The target is a MoaD family protein from Propionimicrobium.

Target sequence: MELSVSYFAAAADFAGTRSEVISIPASCSVATLRNLLEEGKPEQFGKLIRVCALMLNGQQLHDGDEVSGGSLDVLPPFAGG

Starting antibody Fv, with heavy (HC) and light (LC) chains each numbered sequentially: VH: QVQLVQSGAEVKKPGSSVKVSCKASGGTLDKHTLSWVRQAPGQGLEWMGWILPELDLTNYAQKFQGRVIITADESSNTAYMELNSLKSEDTAVYYCAKNKEPNGDLEKAYLDEGFGIWGQGTMVTVSS VL: DIVLTQTPLSLPVSLGDQASISCRSSQSLLHPYGGNLLHWYLQKPGQSPKLLIYKASNRFSGVPDRFSGSGSGTDFTLKISRVEAEDLGVYFCSQDVDTSRVTFGAGTKLELK

Computed backbone of the complex, before any changes:
């Protein structure tokens, strides 16, 4: 299955890209997804991805959710003033 | 709820450095970004950068990259902003600021409400 | 960078007047999950800025209902229905759509005629 990934704000800066397409396994946990997103990226992105909100097809993923294909938005967990 | 108290005013010579502290009370710093914002006399506000203390993760405005270091000490619940190679145009009031903690649901951080909590400001004067 | 342009830069008023301050953004401030990420602050003389309105139209805690915000996308307005002496100072708009590049408007000074 494929995910079209969009990185927002600081997530894009640390990822070094604003978007990518990744392949996910048929049985993909949220933890596995965060590990897949981390691959090939700077160590500081690996820290940030642990706390990003993950929006799959407009819905927030939570621990225990199974990941399907579609559009994934990766949002840092914070905003400035 | 959370209050931010900053260190006192400083007078510095050009070429030196300053380190301003920002101590939190009524809550911890560790789970939310803390920003530094400065204001030159009679001028507007200028964002300098933020720290996310839990991850020791920083991000700086490009103007200050290479001159600013933002740190935090979890044991003292204090953040610091150090500005190096001071020039007269760095004369300003320096503020720490953060968003108010969301009531009950940190997973909705994208619903943050701007800078609801500000320190009192620290005047830094750079003069020869 | 997202540029915020405030008008007017100076707004002379009498107490009891209605006041209106504009903030125009060079780019849309509409976030797909967060709404319009445009905030209003008041800085009274000798004080830190204080948050008044967040996300275009929401009054921050403790802010009187004579303050209201409106607008969407690139055009935003702060209104004060009846100016009181404690409302005098400089008003700033700010955006945080891209948290790596927070910006502020230049300010609008609300002052007595």
């Amino acid at each position: 299955m494929e995910l079209s990934v969009s990185y927002f704000a600081a997530a894009a800066d640390f990822a070094g890209t604003r978007s990518e397409v990744i392949s996910i396994p048929a049985s993909c946990s949220v933890a596995t997804l965060r590990n897949l997103l981390e691959e090939g990226k700077p160590e500081q992105f690996g820290k940030l991805i642990r706390v990003c909100a993950l929006m799959l097809n407009g819905q927030q993923l939570h621990d225990g959710d199974e990941v399907s294909g579609g559009s994934l938005d990766v949002l840092p967990p914070f905003a400035g003033g | 709820q959370v209050q931010l108290v900053q260190s006192g005013a400083e007078v510095k010579k050009p070429g030196s450095s300053v380190k301003v502290s920002c101590k939190a009370s009524g809550g911890t710093l560790d789970k939310h970004t803390l920003s530094w914002v400065r204001q030159a006399p009679g001028q507007g506000l200028e964002w300098m950068g933020w720290i996310l203390p839990e991850l020791d993760l920083t991000n700086y405005a490009q103007k200050f990259q290479g001159r600013v270091i933002i740190t935090a000490d979890e044991s003292s619940n204090t953040a610091y902003m150090e500005l190096n190679s001071l020039k007269s145009e760095d004369t300003a009031v320096y503020y720490c600021a953060k968003n108010k903690e969301p009531n009950g649901d940190l997973e909705k951080a994208y619903l943050d409400e701007g800078f609801g909590i500000w320190g009192q400001g620290t005047m830094v004067t750079v003069s020869s | 960078d997202i540029v915020l342009t405030q008008t007017p830069l100076s707004l002379p008023v009498s107490l009891g007047d209605q006041a209106s301050i504009s903030c125009r953004s060079s780019q849309s401030l509409l976030h797909p999950y967060g709404g319009n990420l445009l905030h209003w602050y008041l800085q009274k003389p000798g004080q830190s800025p204080k948050l008044l309105i967040y996300k275009a139209s929401n009054r921050f805690s403790g802010v009187p209902d004579r303050f209201s915000g409106s607008g969407s996308g690139t055009d935003f307005t702060l209104k004060i229905s009846r100016v009181e002496a404690e409302d005098l100072g400089v008003y700033f708009c700010s955006q945080d759509v891209d948290t790596s590049r927070v910006t502020f408007g230049a300010g609008t000074k609300l002052e007595l005629k």

All structures described here, and all gains, losses and ties, are computed estimates rather than measurements.

## Candidate 1

Problem: How does HC T33R+L57P+N59A compare with the starting design, the current lead?

Solution: It ranks far lower. HC Leu57, in CDR-H2, rests against target Phe14, Gln44 and Leu48, whereas proline reaches Phe14 and Lys47 in a shifted pose. HC Arg33 still meets target Phe78, and HC Ala59 loses a marginal contact. Reduced hydrophobic packing may contribute.

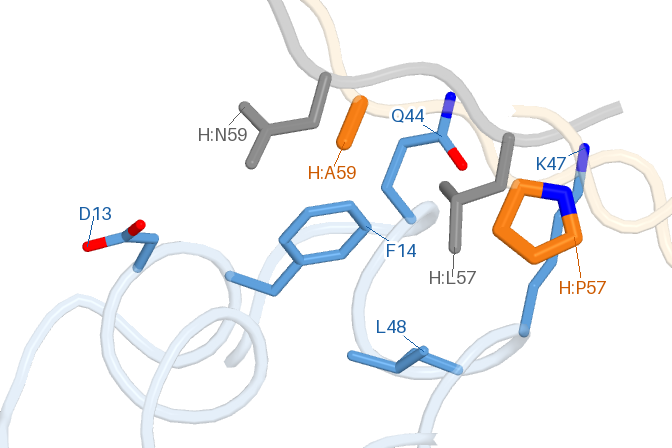
HC L57P+N59A near target Asp13, Phe14 and Leu48, with old side chains gray, new ones orange and target residues blue. Here and below, any dashes link polar atoms that lie close in one sampled model; the text counts only contacts that most of the models share.

## Candidate 2

Problem: What does HC L55M+L57F + LC H31Y do?

Solution: The modelled interface deteriorates. HC Met55 keeps target Val51, HC Phe57 adds target Lys47 to leucine's partners, and LC Tyr31 settles against target Ala9 and Leu75. Although HC Phe115 leaves target Gly80, the contacts offer no clear explanation.

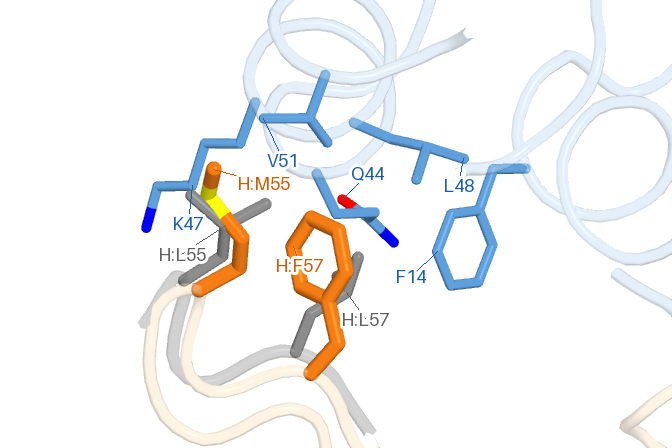
HC L55M+L57F near target Phe14, Lys47 and Val51.

## Candidate 3

Problem: How does HC E107Q+F115T + LC Y33N fare?

Solution: It is predicted to bind much more weakly. LC Tyr33, in CDR-L1, lies against target Met55 and Leu75 and hydrogen-bonds to Asp73; the shorter asparagine does neither, a plausible cost. HC Gln107 trades a hydrogen bond to target His62 for contact with Val51 and Cys52, while HC Thr115 only grazes the target's tail.

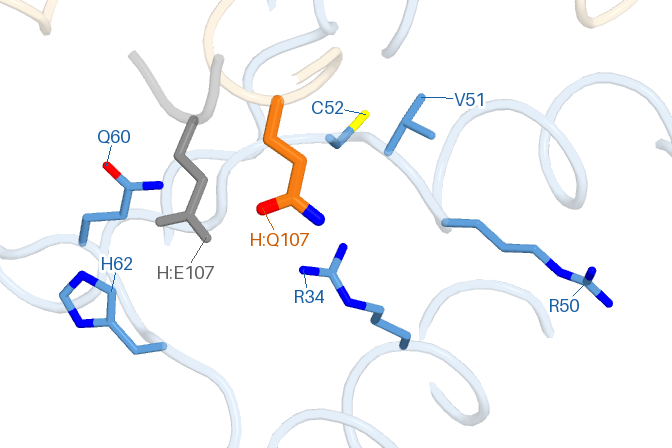
HC E107Q near target Val51, Cys52 and His62.

## Candidate 4

Problem: What follows from HC F115N + LC Y33L+D96T?

Solution: The calculation disfavors it. LC Leu33 preserves hydrophobic contact with target Met55 and Leu75 but has no hydroxyl for Asp73, and LC Pro32 leaves target Phe8. These losses may matter, since the other mutated positions keep their partners.

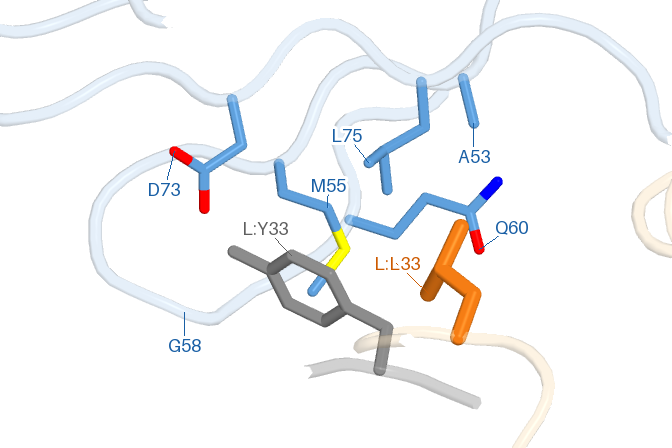
LC Y33L near target Met55, Asp73 and Leu75.

## Candidate 5

Problem: Where does HC L52E+L57W + LC D96N rank?

Solution: Far lower. No reliable pose emerges, so the new contacts are unknown. Charge where HC Leu52 meets target Phe78, or bulk beside target Phe14, could be unwelcome.

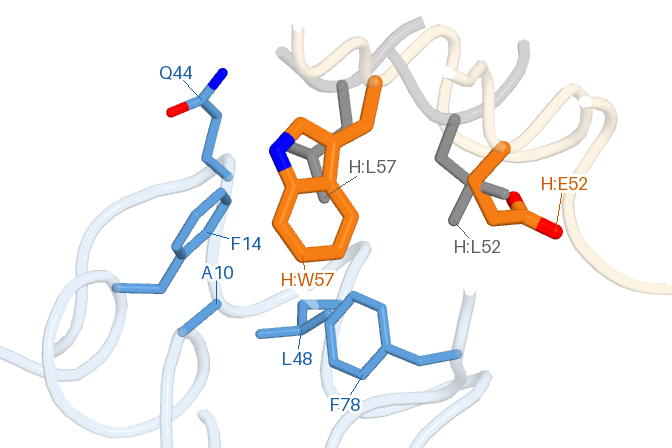
HC L52E+L57W with target Phe14, Leu48 and Phe78.

## Candidate 6

Problem: What is the effect of HC G114Y + LC D98W+S100V?

Solution: The modelled interface deteriorates sharply. In CDR-L3, Trp98 removes a negative charge near target Asp13 and contacts target Phe8 and Ala9, but LC Val100 gives up serine's hydrogen bond to Asp13. HC Tyr114 finds no partner, and contacts with target Gly80 and Gly81 lapse. The added packing apparently cannot compensate.

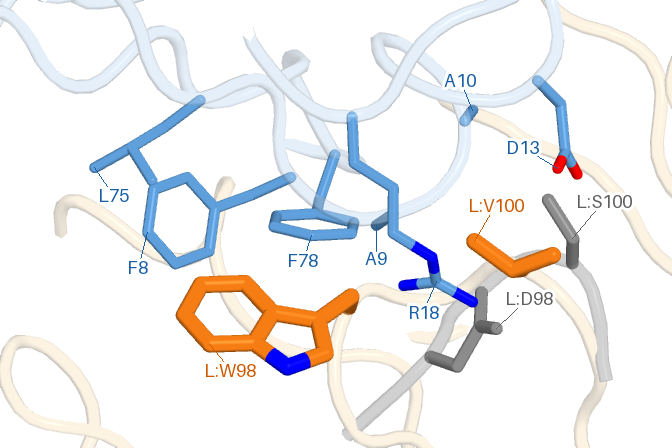
LC D98W+S100V near target Phe8, Ala9 and Asp13.

## Candidate 7

Problem: Does HC D112Y+G114K + LC D96Y help or hurt?

Solution: It is predicted to weaken binding. None of the larger side chains makes firm contact, and LC Tyr96 loses aspartate's contact with target Gly80. The binder shifts, perhaps to accommodate the bulk.

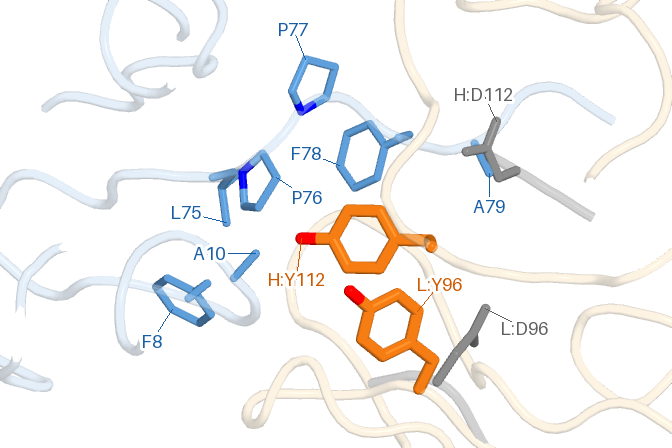
HC D112Y + LC D96Y near target Ala10, Phe78 and Ala79, with the old binder overlaid on the new pose.

## Candidate 8

Problem: What happens with HC D112G+F115V + LC H31G?

Solution: It ranks lower. All three smaller residues lack lasting target contact, whereas HC Phe115 covers target Gly80 and Gly81 in the current lead. A new hydrogen bond from LC Thr99 to the target Ala10 backbone seems insufficient compensation.

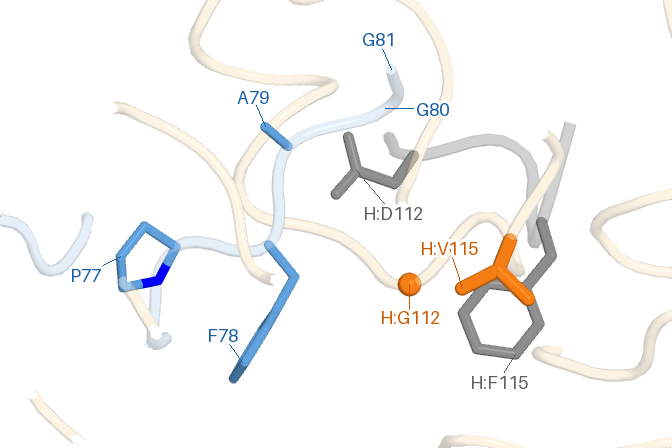
HC D112G+F115V near target Phe78, Gly80 and Gly81.

## Candidate 9

Problem: How does HC L57M+E107R + LC Y33N compare?

Solution: It is strongly disfavored by the calculation. The mutations replace the partners of target Phe14, His62 and Asp73 together, but the pose is too uncertain to reveal a cause.

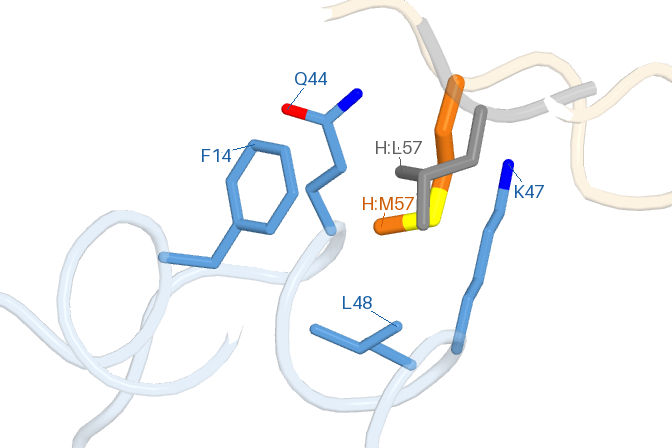
HC L57M with target Phe14, Gln44 and Leu48.

## Candidate 10

Problem: What comes of HC D112N+G114L + LC Y33D?

Solution: Predicted binding is much weaker. LC Asp33 loses all of tyrosine's contacts, possibly repelled by target Asp73, and neither new HC residue engages. As the pose moves, HC Thr33 and Trp50 release target Phe78, though HC Tyr110 reaches it.

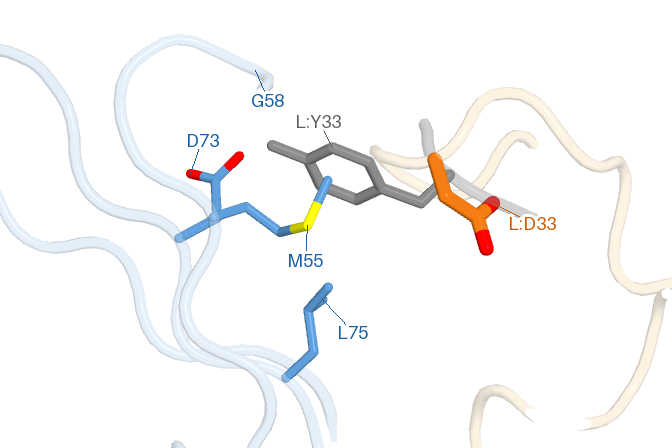
LC Y33D near target Met55, Asp73 and Leu75.

## Candidate 11

Problem: How does HC G114Y+F115Y + LC T99I perform?

Solution: The modelled interface deteriorates. Neither tyrosine holds a target contact, while LC Ile99 exchanges target Ala79 for Ala10 and Pro76. The binder repositions, taking HC Thr33 and Trp50 off target Phe78 and LC Pro32 off target Phe8, which may outweigh gains elsewhere.

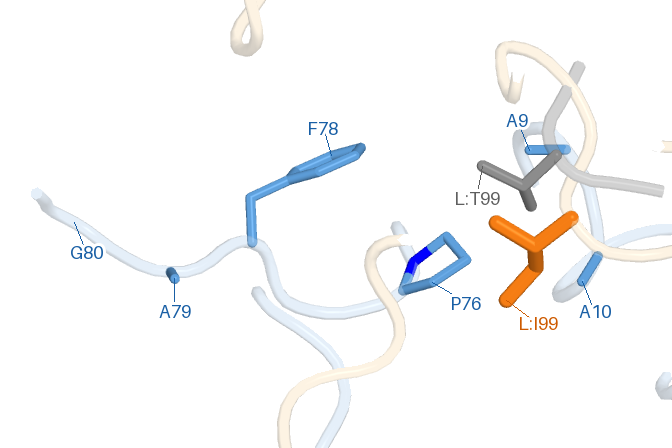
LC T99I near target Ala10, Pro76 and Ala79.

## Candidate 12

Problem: What is predicted for HC W50Y+L57H + LC P32A?

Solution: It ranks far lower. In the current lead, these positions provide nonpolar surfaces for target Phe78, Phe14 and Phe8, respectively. Smaller or more polar replacements may serve those rings poorly, but there is no dependable pose to confirm this.

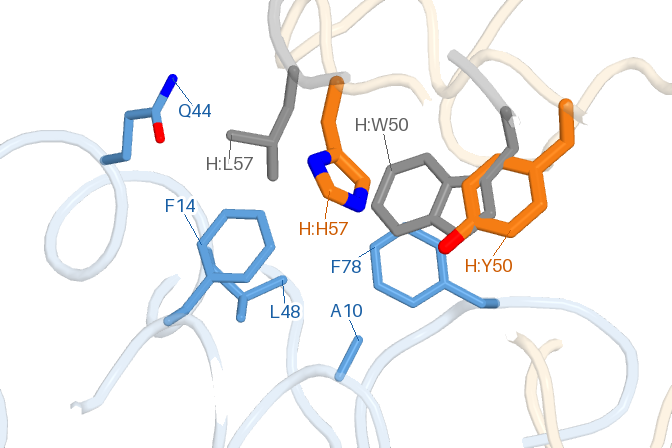
HC W50Y+L57H with target Phe14, Leu48 and Phe78.

## Candidate 13

Problem: Where does HC T33E+L52F+D56N stand?

Solution: It ranks about level, and the starting design remains the current lead. HC Glu33 and Phe52 both keep target Phe78, adding a hydrogen bond to the target Ala79 backbone and packing on target Pro77, respectively. HC Asn56 stays peripheral. Lost contacts with target Gly80 and Gly81 may offset the gains.

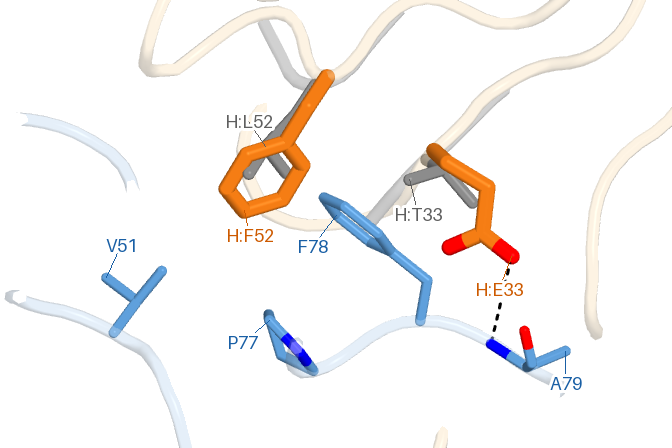
HC T33E+L52F near target Pro77, Phe78 and Ala79.

## Candidate 14

Problem: What does HC T58A+E107G + LC P32K do?

Solution: It is predicted to bind more tightly and becomes the current lead. LC Lys32 keeps target Phe8 and adds a salt bridge to Asp73, as suits a long side chain with a positive tip. HC Gly107 replaces the hydrogen bond to target His62 with one from its backbone to target Gln60. Either could help. HC Ala58 remains marginal, and HC Thr33 leaves target Phe78.

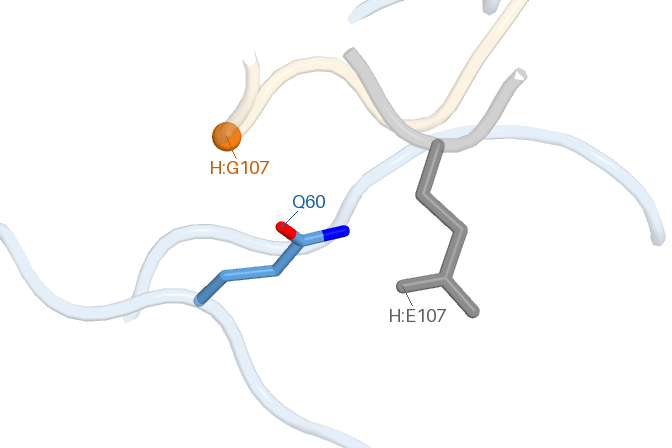
HC E107G near target Gln60, with the old binder overlaid on the new pose.

## Candidate 15

Problem: How does HC D105Y + LC H31F+K32N compare with the current lead?

Solution: The calculation disfavors it. In an altered pose, HC Tyr105 gains target Ala53, Met55 and Leu75, and LC Phe31 swaps target Phe8 for Leu75. LC Asn32 loses both target Phe8 and the Asp73 salt bridge, plausibly the greater cost.

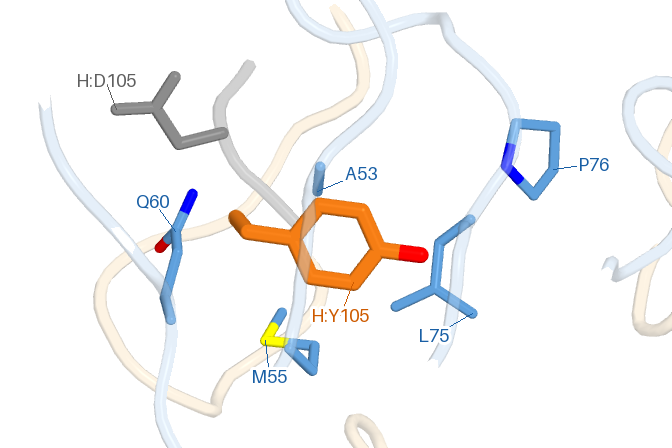
HC D105Y near target Ala53, Met55 and Leu75.

## Candidate 16

Problem: What follows from HC A109L+D112S + LC T99D?

Solution: The modelled interface improves, making this the current lead. HC Leu109, in CDR-H3, reaches hydrophobic target Ala53 and Leu75, where alanine has no stable partner. LC Asp99 keeps target Phe78, adds Ala10 and Ala79, and hydrogen-bonds to the Ala10 backbone. Both may contribute, while HC Ser112 stays peripheral. The pose adjusts, bringing HC Thr33 back to target Phe78 and HC Trp50 onto target Phe14, but breaking LC Ser100's bond to target Asp13.

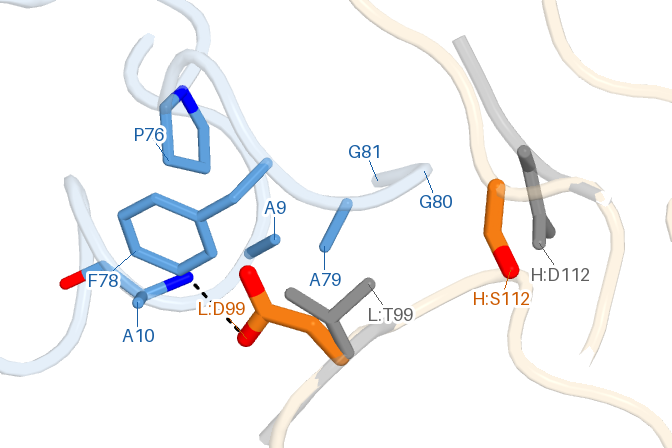
HC D112S + LC T99D near target Ala10, Phe78 and Ala79.

## Candidate 17

Problem: What is the effect of HC T33A+A58P+K108E?

Solution: Predicted binding is essentially unchanged, so the current lead stays. HC Ala33 still touches target Phe78, while HC Pro58 and Glu108 only skim the target, which may explain why even a charge reversal is tolerated. Hydrogen bonds are both gained and lost elsewhere.

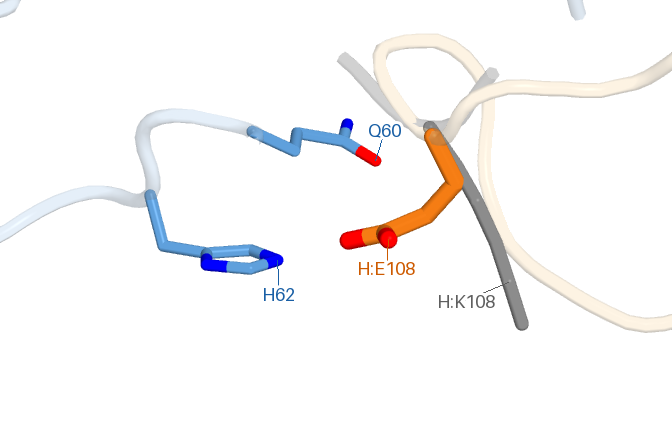
HC K108E near target Gln60 and His62.

## Candidate 18

Problem: How does HC L57V+L109N + LC D98V fare?

Solution: It is predicted to weaken binding greatly. HC Val57 misses target Gln44 and Leu48, polar HC Asn109 trades target Ala53 and Leu75 for a backbone hydrogen bond with Phe78, and LC Val98 loses target Ala9. The shifted pose also separates HC Trp50 from target Phe14 and Phe78. Disrupted hydrophobic packing is a likely cause.

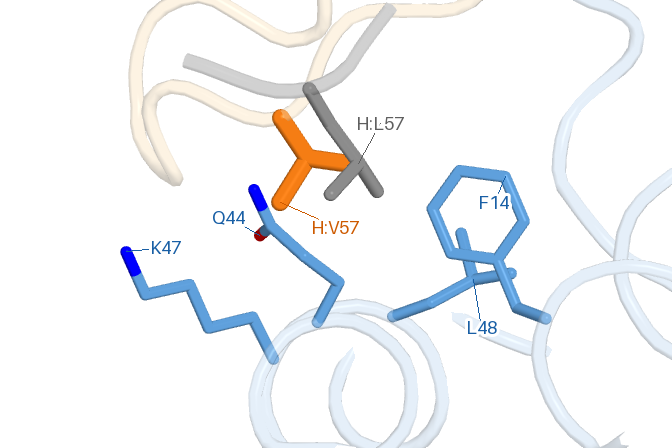
HC L57V near target Phe14, Gln44 and Leu48.

## The final design

Candidate 16 is best overall, carrying HC T58A+E107G+A109L+D112S + LC P32K+T99D. It ranks higher than the start, and its interface is confidently predicted.

Final sequence: VH: QVQLVQSGAEVKKPGSSVKVSCKASGGTLDKHTLSWVRQAPGQGLEWMGWILPELDLANYAQKFQGRVIITADESSNTAYMELNSLKSEDTAVYYCAKNKEPNGDLGKLYLSEGFGIWGQGTMVTVSS VL: DIVLTQTPLSLPVSLGDQASISCRSSQSLLHKYGGNLLHWYLQKPGQSPKLLIYKASNRFSGVPDRFSGSGSGTDFTLKISRVEAEDLGVYFCSQDVDDSRVTFGAGTKLELK

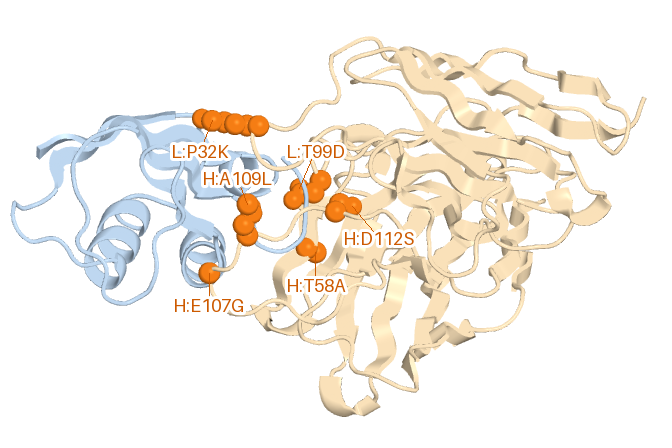
The whole final complex, with the target pale blue, the binder pale orange and side chains that differ from the start as orange spheres.

## What this target wants

Because every candidate combines mutations, individual preferences are inferences. The predictions favor hydrophobic coverage: HC Trp50 and Leu52 on target Phe78, HC Leu55 on target Val51, HC Leu57 on target Phe14 and Leu48, and HC Leu109 on target Ala53 and Leu75.

They also favor well-placed polar partners: a positive LC Lys32 and an aromatic, hydrogen-bonding LC Tyr33 at target Asp73, LC Asp99 as an acceptor for the target Ala10 backbone, and the HC Gly107 backbone at target Gln60.

The calculations argue against replacing HC Leu57 or LC Tyr33, or enlarging HC Gly114, since every candidate that does so ranks lower. They favor adding contacts while keeping the existing packing around the target's phenylalanines.